The target was ubiquitin-conjugating enzyme E2 C: MASQNRDPAAASVAASRKGAEPSGGAARGPVGKRLQQELMTLMMSGDKGISAFPESDNLFKWIGTIHGAAGTVYEDLRYKLSLEFPSGYPYNAPTVKFLTPCYHPNVDTQGNICLDILKDKWSALYDVRTILLSIQSLLGEPNIDSPLNTHAAELWKNPTDTEAGAAPPWW

The starting nanobody, numbered sequentially along its chain, was: QVQLVESGGGLVQAGDSLRLSCAASGRTSSLSRMGWFRQAPGKERERVASIRISSGRPDYADSVKGRFTISRDNAKRTLYLQMNTLKPEDTAVYYCAALSRDGEDYWGQGTQVTVSS

Predicted complex (target, then binder):
Amino acid sequence: MASQNRDPAAASVAASRKGAEPSGGAARGPVGKRLQQELMTLMMSGDKGISAFPESDNLFKWIGTIHGAAGTVYEDLRYKLSLEFPSGYPYNAPTVKFLTPCYHPNVDTQGNICLDILKDKWSALYDVRTILLSIQSLLGEPNIDSPLNTHAAELWKNPTDTEAGAAPPWW
Amino acid sequence: QVQLVESGGGLVQAGDSLRLSCAASGRTSSLSRMGWFRQAPGKERERVASIRISSGRPDYADSVKGRFTISRDNAKRTLYLQMNTLKPEDTAVYYCAALSRDGEDYWGQGTQVTVSS
């Protein structure tokens, strides 16, 4: 029938209550319903190399996992990320950071990520799945012209040095 | 936890060959890479060779390319370093190392290789 039931922005407060009590917004509010729908979508999607789940009973903070794509220098490495959702989600972007150290041109030592969809190109139509897939893609296709980590960016400019760019610096 | 134990070091003459072994035990299924490092007296530890566990793809420091070969026997959980055409400057303590998928590293205690001229 209509795809309206699959549109998170169209979803209303008809969803049943949950026991979780997050800060900044009740789990039963519009943001909470949107995030519950996104969790179900992600669990059912079957995308290889990405996953995420709320941390404990806090629907507004998730732990994501991204596996480095085959054929990249990040192959076989697994990265945990934090995703923190503001009360204005999905109209405001979540804060997304690497928890696992990631040596990459667009990631700093604090785990901050320079990626346009997390900032000025955010769209309310994006969701956790889109975010994780975009970061996975960024790992293999960095923006070396505006780096947060200039040493990593220099290694990426030289193809023979990129093998060292994904592991801790002493490797 | 992963334990690494090196063996095969010794005293050899320039031009000789030597094979180092590294037995890995513990939670080795979590490993993404293994490698050999070396440290000569008064120098910083340097990478000699590494290997990706999933693909077997090796990578070598320029100073050893063409002379050293890294390999792994997955069934025995053993990492090898075949060192051919040894030079006095290869003299060092050689360490086996492993890197988990989550970025944790593990180190062996080292084995001495001495190359006399």

All structures and outcomes described here were computed, and no binding was measured.

## Design 1

The first substitution, L99->V, shortened a hydrophobic side chain in CDR3. The starting nanobody, which served as the reference, could not be placed reliably on the target, so L99 had no known partners. The variant was a poorer predicted binder. Its position was equally uncertain, leaving no contacts to explain the result.

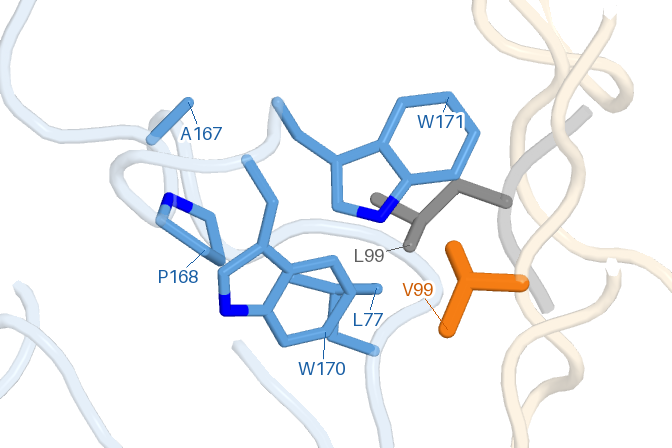
L99->V near target L77, P168 and W171, with the old side chain in gray, the new one in orange and target residues in blue. Only one of the repeated predictions is pictured each time, with dashes for its possible hydrogen bonds; a bond that most other predictions lack is treated as absent in the text.

## Design 2

S54->R in CDR2 was combined with D105->T in CDR3, neither original residue having an assignable contact. This design was predicted to bind better and became the reference. The nanobody now had a defined position, in which T105 lay against target W171 and hydrogen-bonded to it, while R54 found no consistent partner. Both substitutions made the binder more positive, which may have suited the acidic target residues E75, D76 and E163, but their contributions could not be separated.

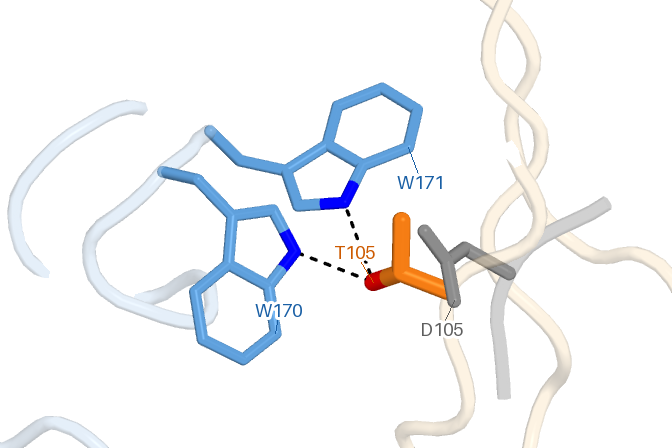
D105->T beside target W170 and W171.

## Design 3

D59->R reversed the charge of a CDR2 residue that rested against target E163. Predicted binding was essentially unchanged, and the reference was kept. R59 touched target E163 and A164 and hydrogen-bonded to the backbone of target W171. Binder R47 and S50 gained contacts with target W170 and W171, respectively, but binder T105 lost its hold on W171. The gains and losses apparently balanced.

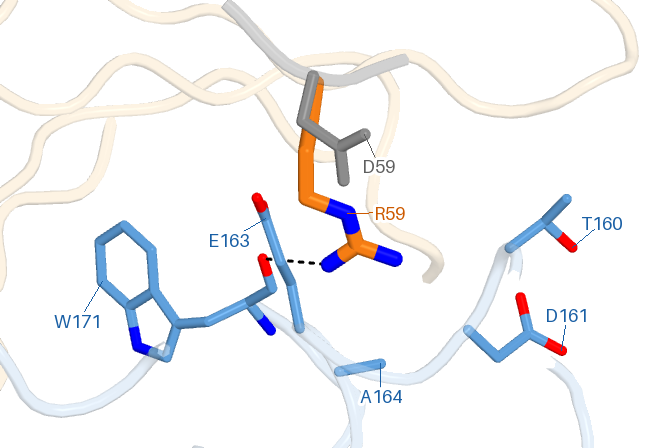
D59->R with target E163, A164 and W171.

## Design 4

S32->G and G35->A in CDR1 were made together with A98->N in CDR3. S32 had lain against target D76, while G35 and A98 only grazed target W171. The predicted effect was strongly negative, and the nanobody no longer had a dependable placement. Removing the serine side chain or crowding the space near W171 could each have contributed.

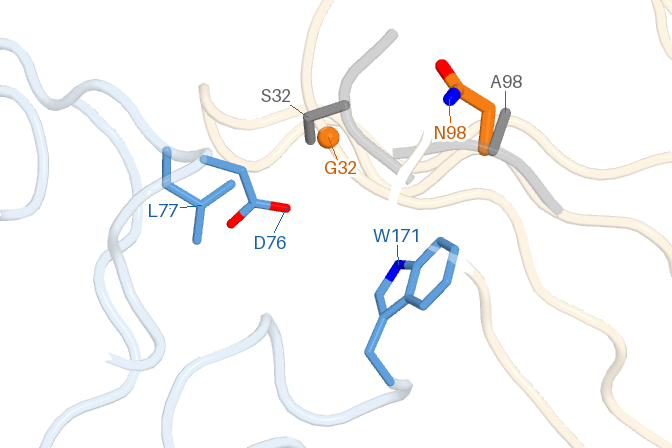
S32->G and A98->N near target D76, L77 and W171.

## Design 5

This design paired R33->I in CDR1 with A98->M. R33 had formed a salt bridge with target D76, hydrogen-bonded to the backbone of target V73 and leaned on target W171, which A98 just reached. The result was a much poorer predicted binder with no settled position. Isoleucine could supply neither the charge nor the side-chain hydrogen bonds of arginine, although the bulkier methionine may also have been responsible.

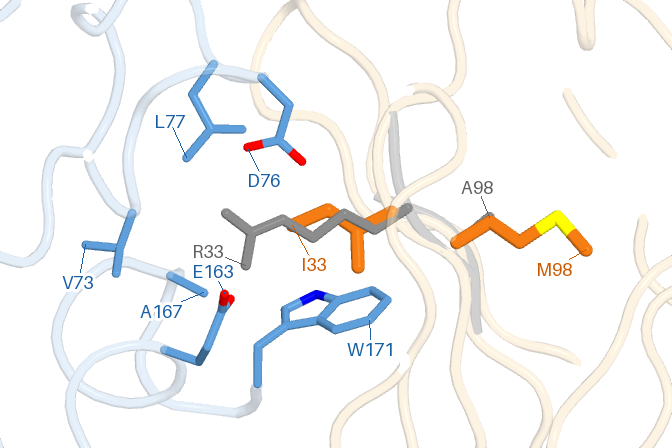
R33->I and A98->M with target V73, D76 and W171.

## Design 6

R52->I and R54->N in CDR2 accompanied S100->V in CDR3. R52 had made salt bridges with target E75, D76 and E163 and a hydrogen bond to the backbone of target V73. R54 had no regular partner, and S100 brushed target L77. The design was predicted to bind much worse and could not be positioned with confidence. Losing the well-connected R52 was a plausible cause, though it was not tested alone.

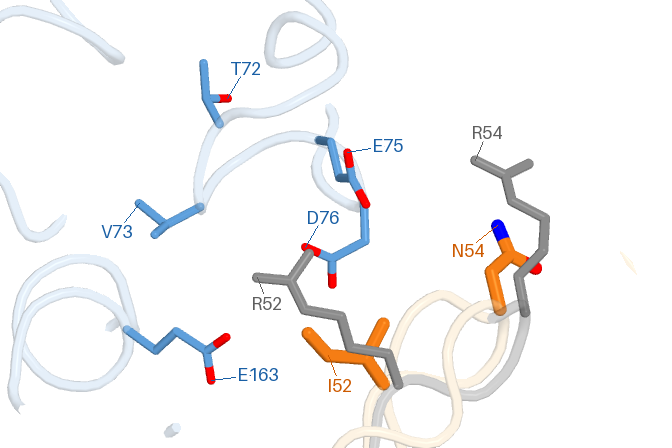
R52->I and R54->N near target V73, E75, D76 and E163.

## Design 7

R33->W, D59->N and D102->N each removed a charge. R33 had engaged target V73, D76 and W171, D59 had touched target E163, and D102 in CDR3 had formed a salt bridge with target R78. The predicted effect was negative, and no reliable complex emerged. The neutral replacements could not preserve the salt bridges to D76 and R78, either of which may have mattered.

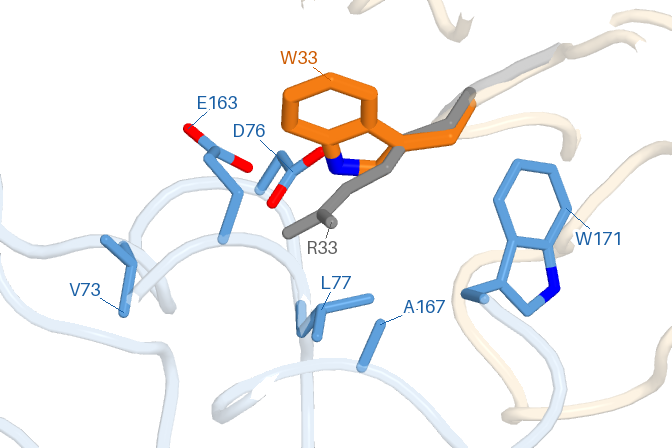
R33->W with target V73, D76, E163 and W171.

## Design 8

R33->E was made alone, at the residue that had bridged to target D76 and contacted target V73 and W171. The variant was a far poorer predicted binder and lacked a defined position. A carboxylate here would probably be repelled by target D76 and E163 and could not donate a hydrogen bond to the target backbone. Together with the isoleucine and tryptophan variants, this suggested that the site favored arginine.

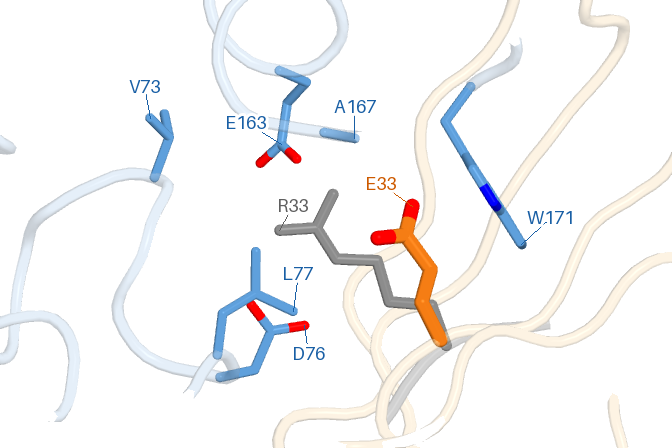
R33->E near target V73, D76 and E163.

## Design 9

G103->V added a side chain in CDR3 where glycine had only skimmed target T100 and P168. This design was predicted to bind much better and became the reference. V103 nestled against target L77, Y79 and T100. Binder S32 gained a hydrogen bond to the backbone of target D76, and binder R52 also settled against D76, while binder T105 lost contact with target W171. Valine probably covered a largely hydrophobic surface that glycine had left unused.

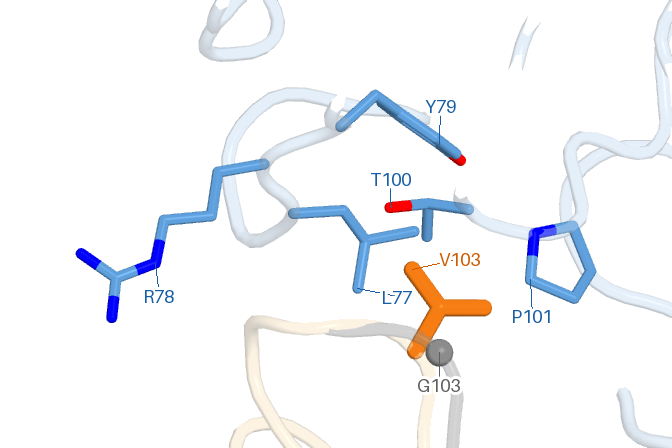
G103->V with target L77, Y79 and T100.

## Design 10

L99->I changed the branching of a side chain that lay against target L77 and W171. The predicted effect was neutral, and the reference stayed. I99 kept W171 but exchanged L77 for target P168. Binder R33 gave up its salt bridge to target D76 as binder R54 formed one, and the hydrogen bonds to the target backbone rearranged. Position 99 seemed to tolerate a hydrophobic residue of leucine's size better than the smaller valine, although valine had been tried in a different background.

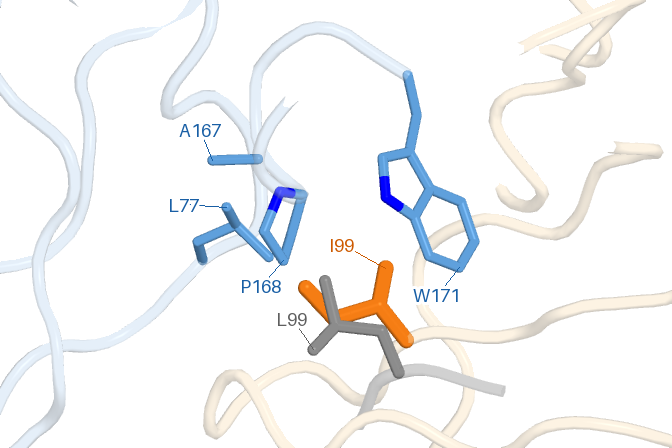
L99->I among target L77, P168 and W171.

## Design 11

A98->L enlarged a residue that had been in marginal contact with target W171. The predicted effect was strongly negative, and the nanobody could no longer be placed reliably. Asparagine and methionine here had also appeared in much poorer predicted binders, but this design isolated the position. All three were larger than alanine, which suggested a shortage of room, either against the target or within the nanobody.

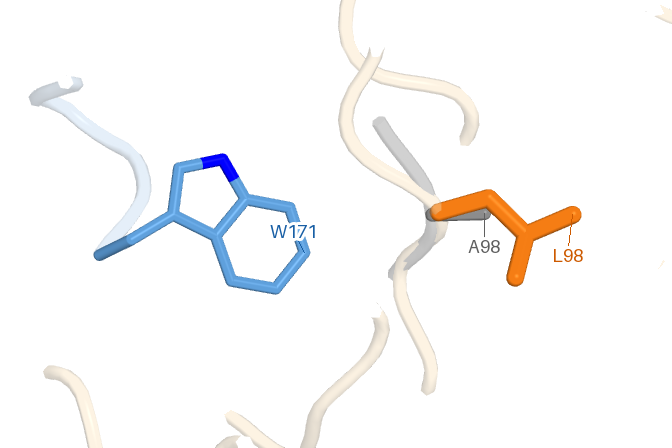
A98->L beside target W171.

## Design 12

S100->M put a long, nonpolar side chain in place of a serine that lightly touched target L77. The variant was predicted to bind worse. M100 made no more contact than serine had. Binder S32 lost its interactions with target D76, and binder R33 no longer pressed against that residue, although binder R54 gained a salt bridge to it. The cost was probably indirect, arising from a shift in the neighboring loops.

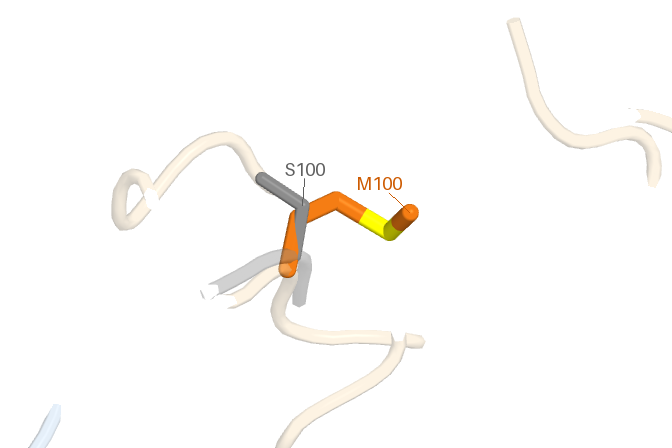
S100->M, with no target residue close enough to be drawn.

## Design 13

R52->L was combined with S100->K and R101->K in CDR3. R52 had engaged target V73, E75, D76 and E163, and S100 had grazed target L77. R101 had shared a backbone hydrogen bond with target R78, lying against it despite their like charges. This was a much poorer predicted binder, with no trustworthy placement. As in design 6, a hydrophobic residue at 52 could not pair with the acidic cluster, but both designs also altered S100, so the cause remained uncertain.

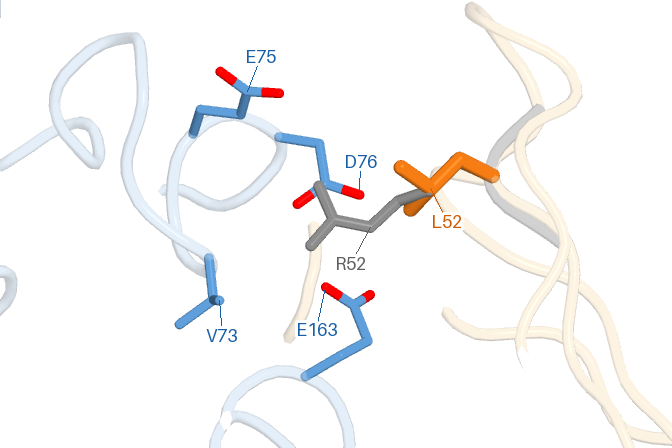
R52->L near target V73, E75, D76 and E163.

## Design 14

D102->V replaced the aspartate that formed a salt bridge with target R78. The design was predicted to bind far worse. The nanobody shifted on the target, bringing V102 against target V73 and Y74, while binder S32 and R33 lost contacts with target D76. The salt bridge had probably helped to hold CDR3 in register, and the new hydrophobic contacts did not compensate.

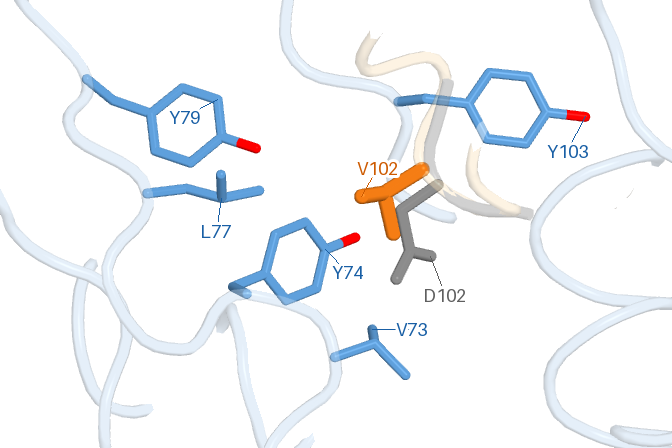
D102->V with target V73, Y74, L77 and Y79.

## Design 15

S32->A, I53->V and V103->I were made together. S32 had hydrogen-bonded to the backbone of target D76, I53 in CDR2 had no lasting contact, and V103 had rested on target L77, Y79 and T100. The predicted effect was negative. A32 still touched D76 but lost the hydrogen bond, and V53 found no partner. I103 exchanged T100 for target P101, and binder L99 drew away from target L77. Either the missing hydroxyl or the extra bulk at 103 could have accounted for the loss.

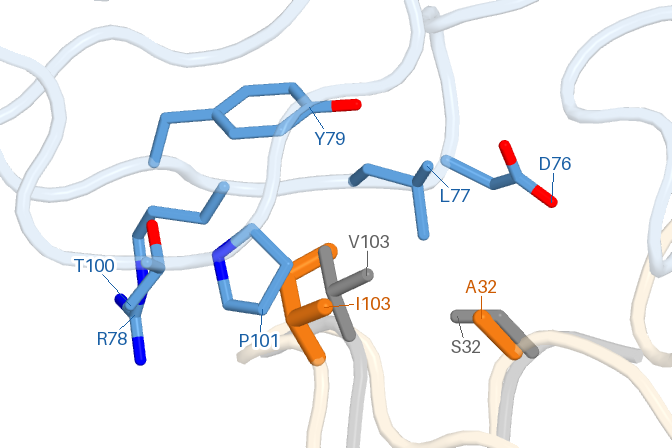
V103->I and S32->A with target D76, L77, Y79 and P101.

## Design 16

S32->A and V103->I were next joined by S100->D. In the reference, S32 bonded to the backbone of target D76, V103 covered target L77, Y79 and T100, and S100 just reached L77. The combination was a poorer predicted binder. A32 again lacked the hydrogen bond, and D100 remained peripheral. I103 added target P168 to its partners, but binder L99 again left target L77, and binder R52 no longer lay against target D76. Isoleucine may have displaced L99, though it was never tested apart from S32->A.

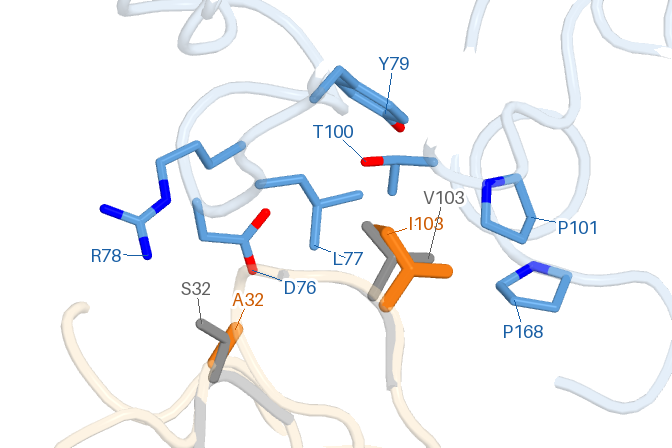
V103->I and S32->A with target D76, L77, Y79, T100 and P168.

## Design 17

R33->K and G35->Y were combined with S50->N in CDR2. R33 had made salt bridges with target D76 and E163 and a hydrogen bond to the backbone of target V73. S50 had rested against target W171, which G35 touched only faintly. The design was predicted to bind much worse, and its position became uncertain. Lysine kept the charge but offered fewer hydrogen-bond donors than arginine, while the larger residues at 35 and 50 may have crowded W171.

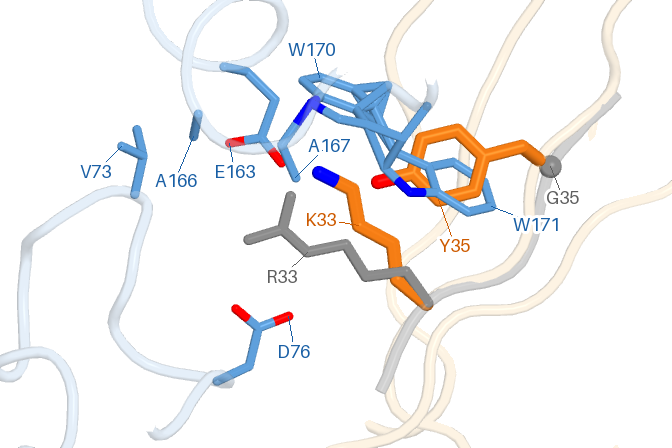
R33->K and G35->Y near target D76, E163, W170 and W171.

## Design 18

M34->W in CDR1 accompanied R101->K and T105->P. M34 had brushed target W171, R101 had lain against target R78 and shared a backbone hydrogen bond with it, and T105 had no steady partner. This was a better predicted binder and became the reference. K101 kept the backbone bond without the close approach of like charges, P105 lay against target W170, and W34 made no consistent contact. Binder R54 moved onto target D76 as binder R33 left it and bonded to the backbone of target E75. Reduced repulsion and the proline contact may both have helped, but no substitution was isolated, and K101 had also been present in the much poorer design 13.

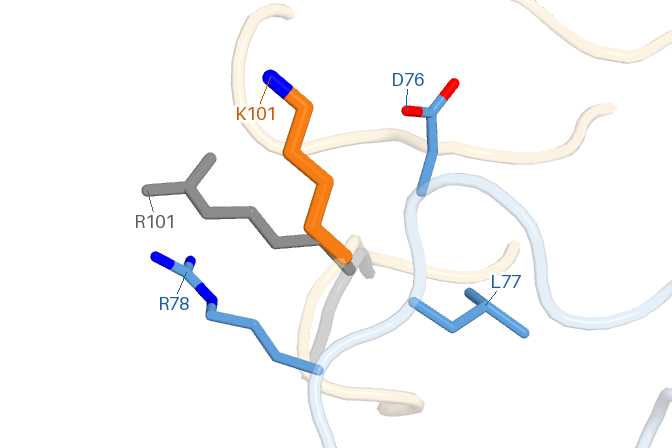
R101->K beside target D76, L77 and R78.

## What the predictions favored

Design 18 was the best overall, a far better predicted binder than the starting nanobody, with a confidently modelled interface. It carried M34->W, S54->R, R101->K, G103->V and D105->P, the last by way of threonine.

Its sequence was: QVQLVESGGGLVQAGDSLRLSCAASGRTSSLSRWGWFRQAPGKERERVASIRIRSGRPDYADSVKGRFTISRDNAKRTLYLQMNTLKPEDTAVYYCAALSKDVEPYWGQGTQVTVSS

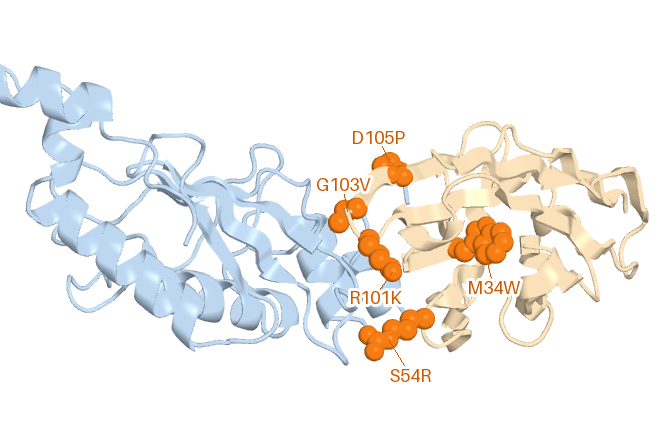
The final complex, with the target in pale blue, the binder in pale orange and side chains that differ from the start as orange spheres.

The predictions favored arginines at binder positions 33, 52 and 54, facing the acidic target residues E75, D76 and E163. Their exact partners varied between designs, and R33 and R52 also donated hydrogen bonds to the target backbone between T72 and E75. Binder S32 added a hydrogen bond to the backbone of target D76. Target R78 was best met by an aspartate at binder position 102 and a backbone hydrogen bond from position 101.

Hydrophobic contacts completed the interface. Valine at binder position 103, against target L77, Y79 and T100, gave the clearest predicted gain from a single substitution, and either leucine or isoleucine suited position 99. Binder P105 and framework W107 lay against target W170, and framework F37 against target W171.

The predictions argued against a negative charge at binder position 33, a residue larger than alanine at 98, methionine at 100 and the loss of aspartate at 102. On the weaker evidence of combined substitutions, they also disfavored replacing S32 or R52 and enlarging G35 or V103.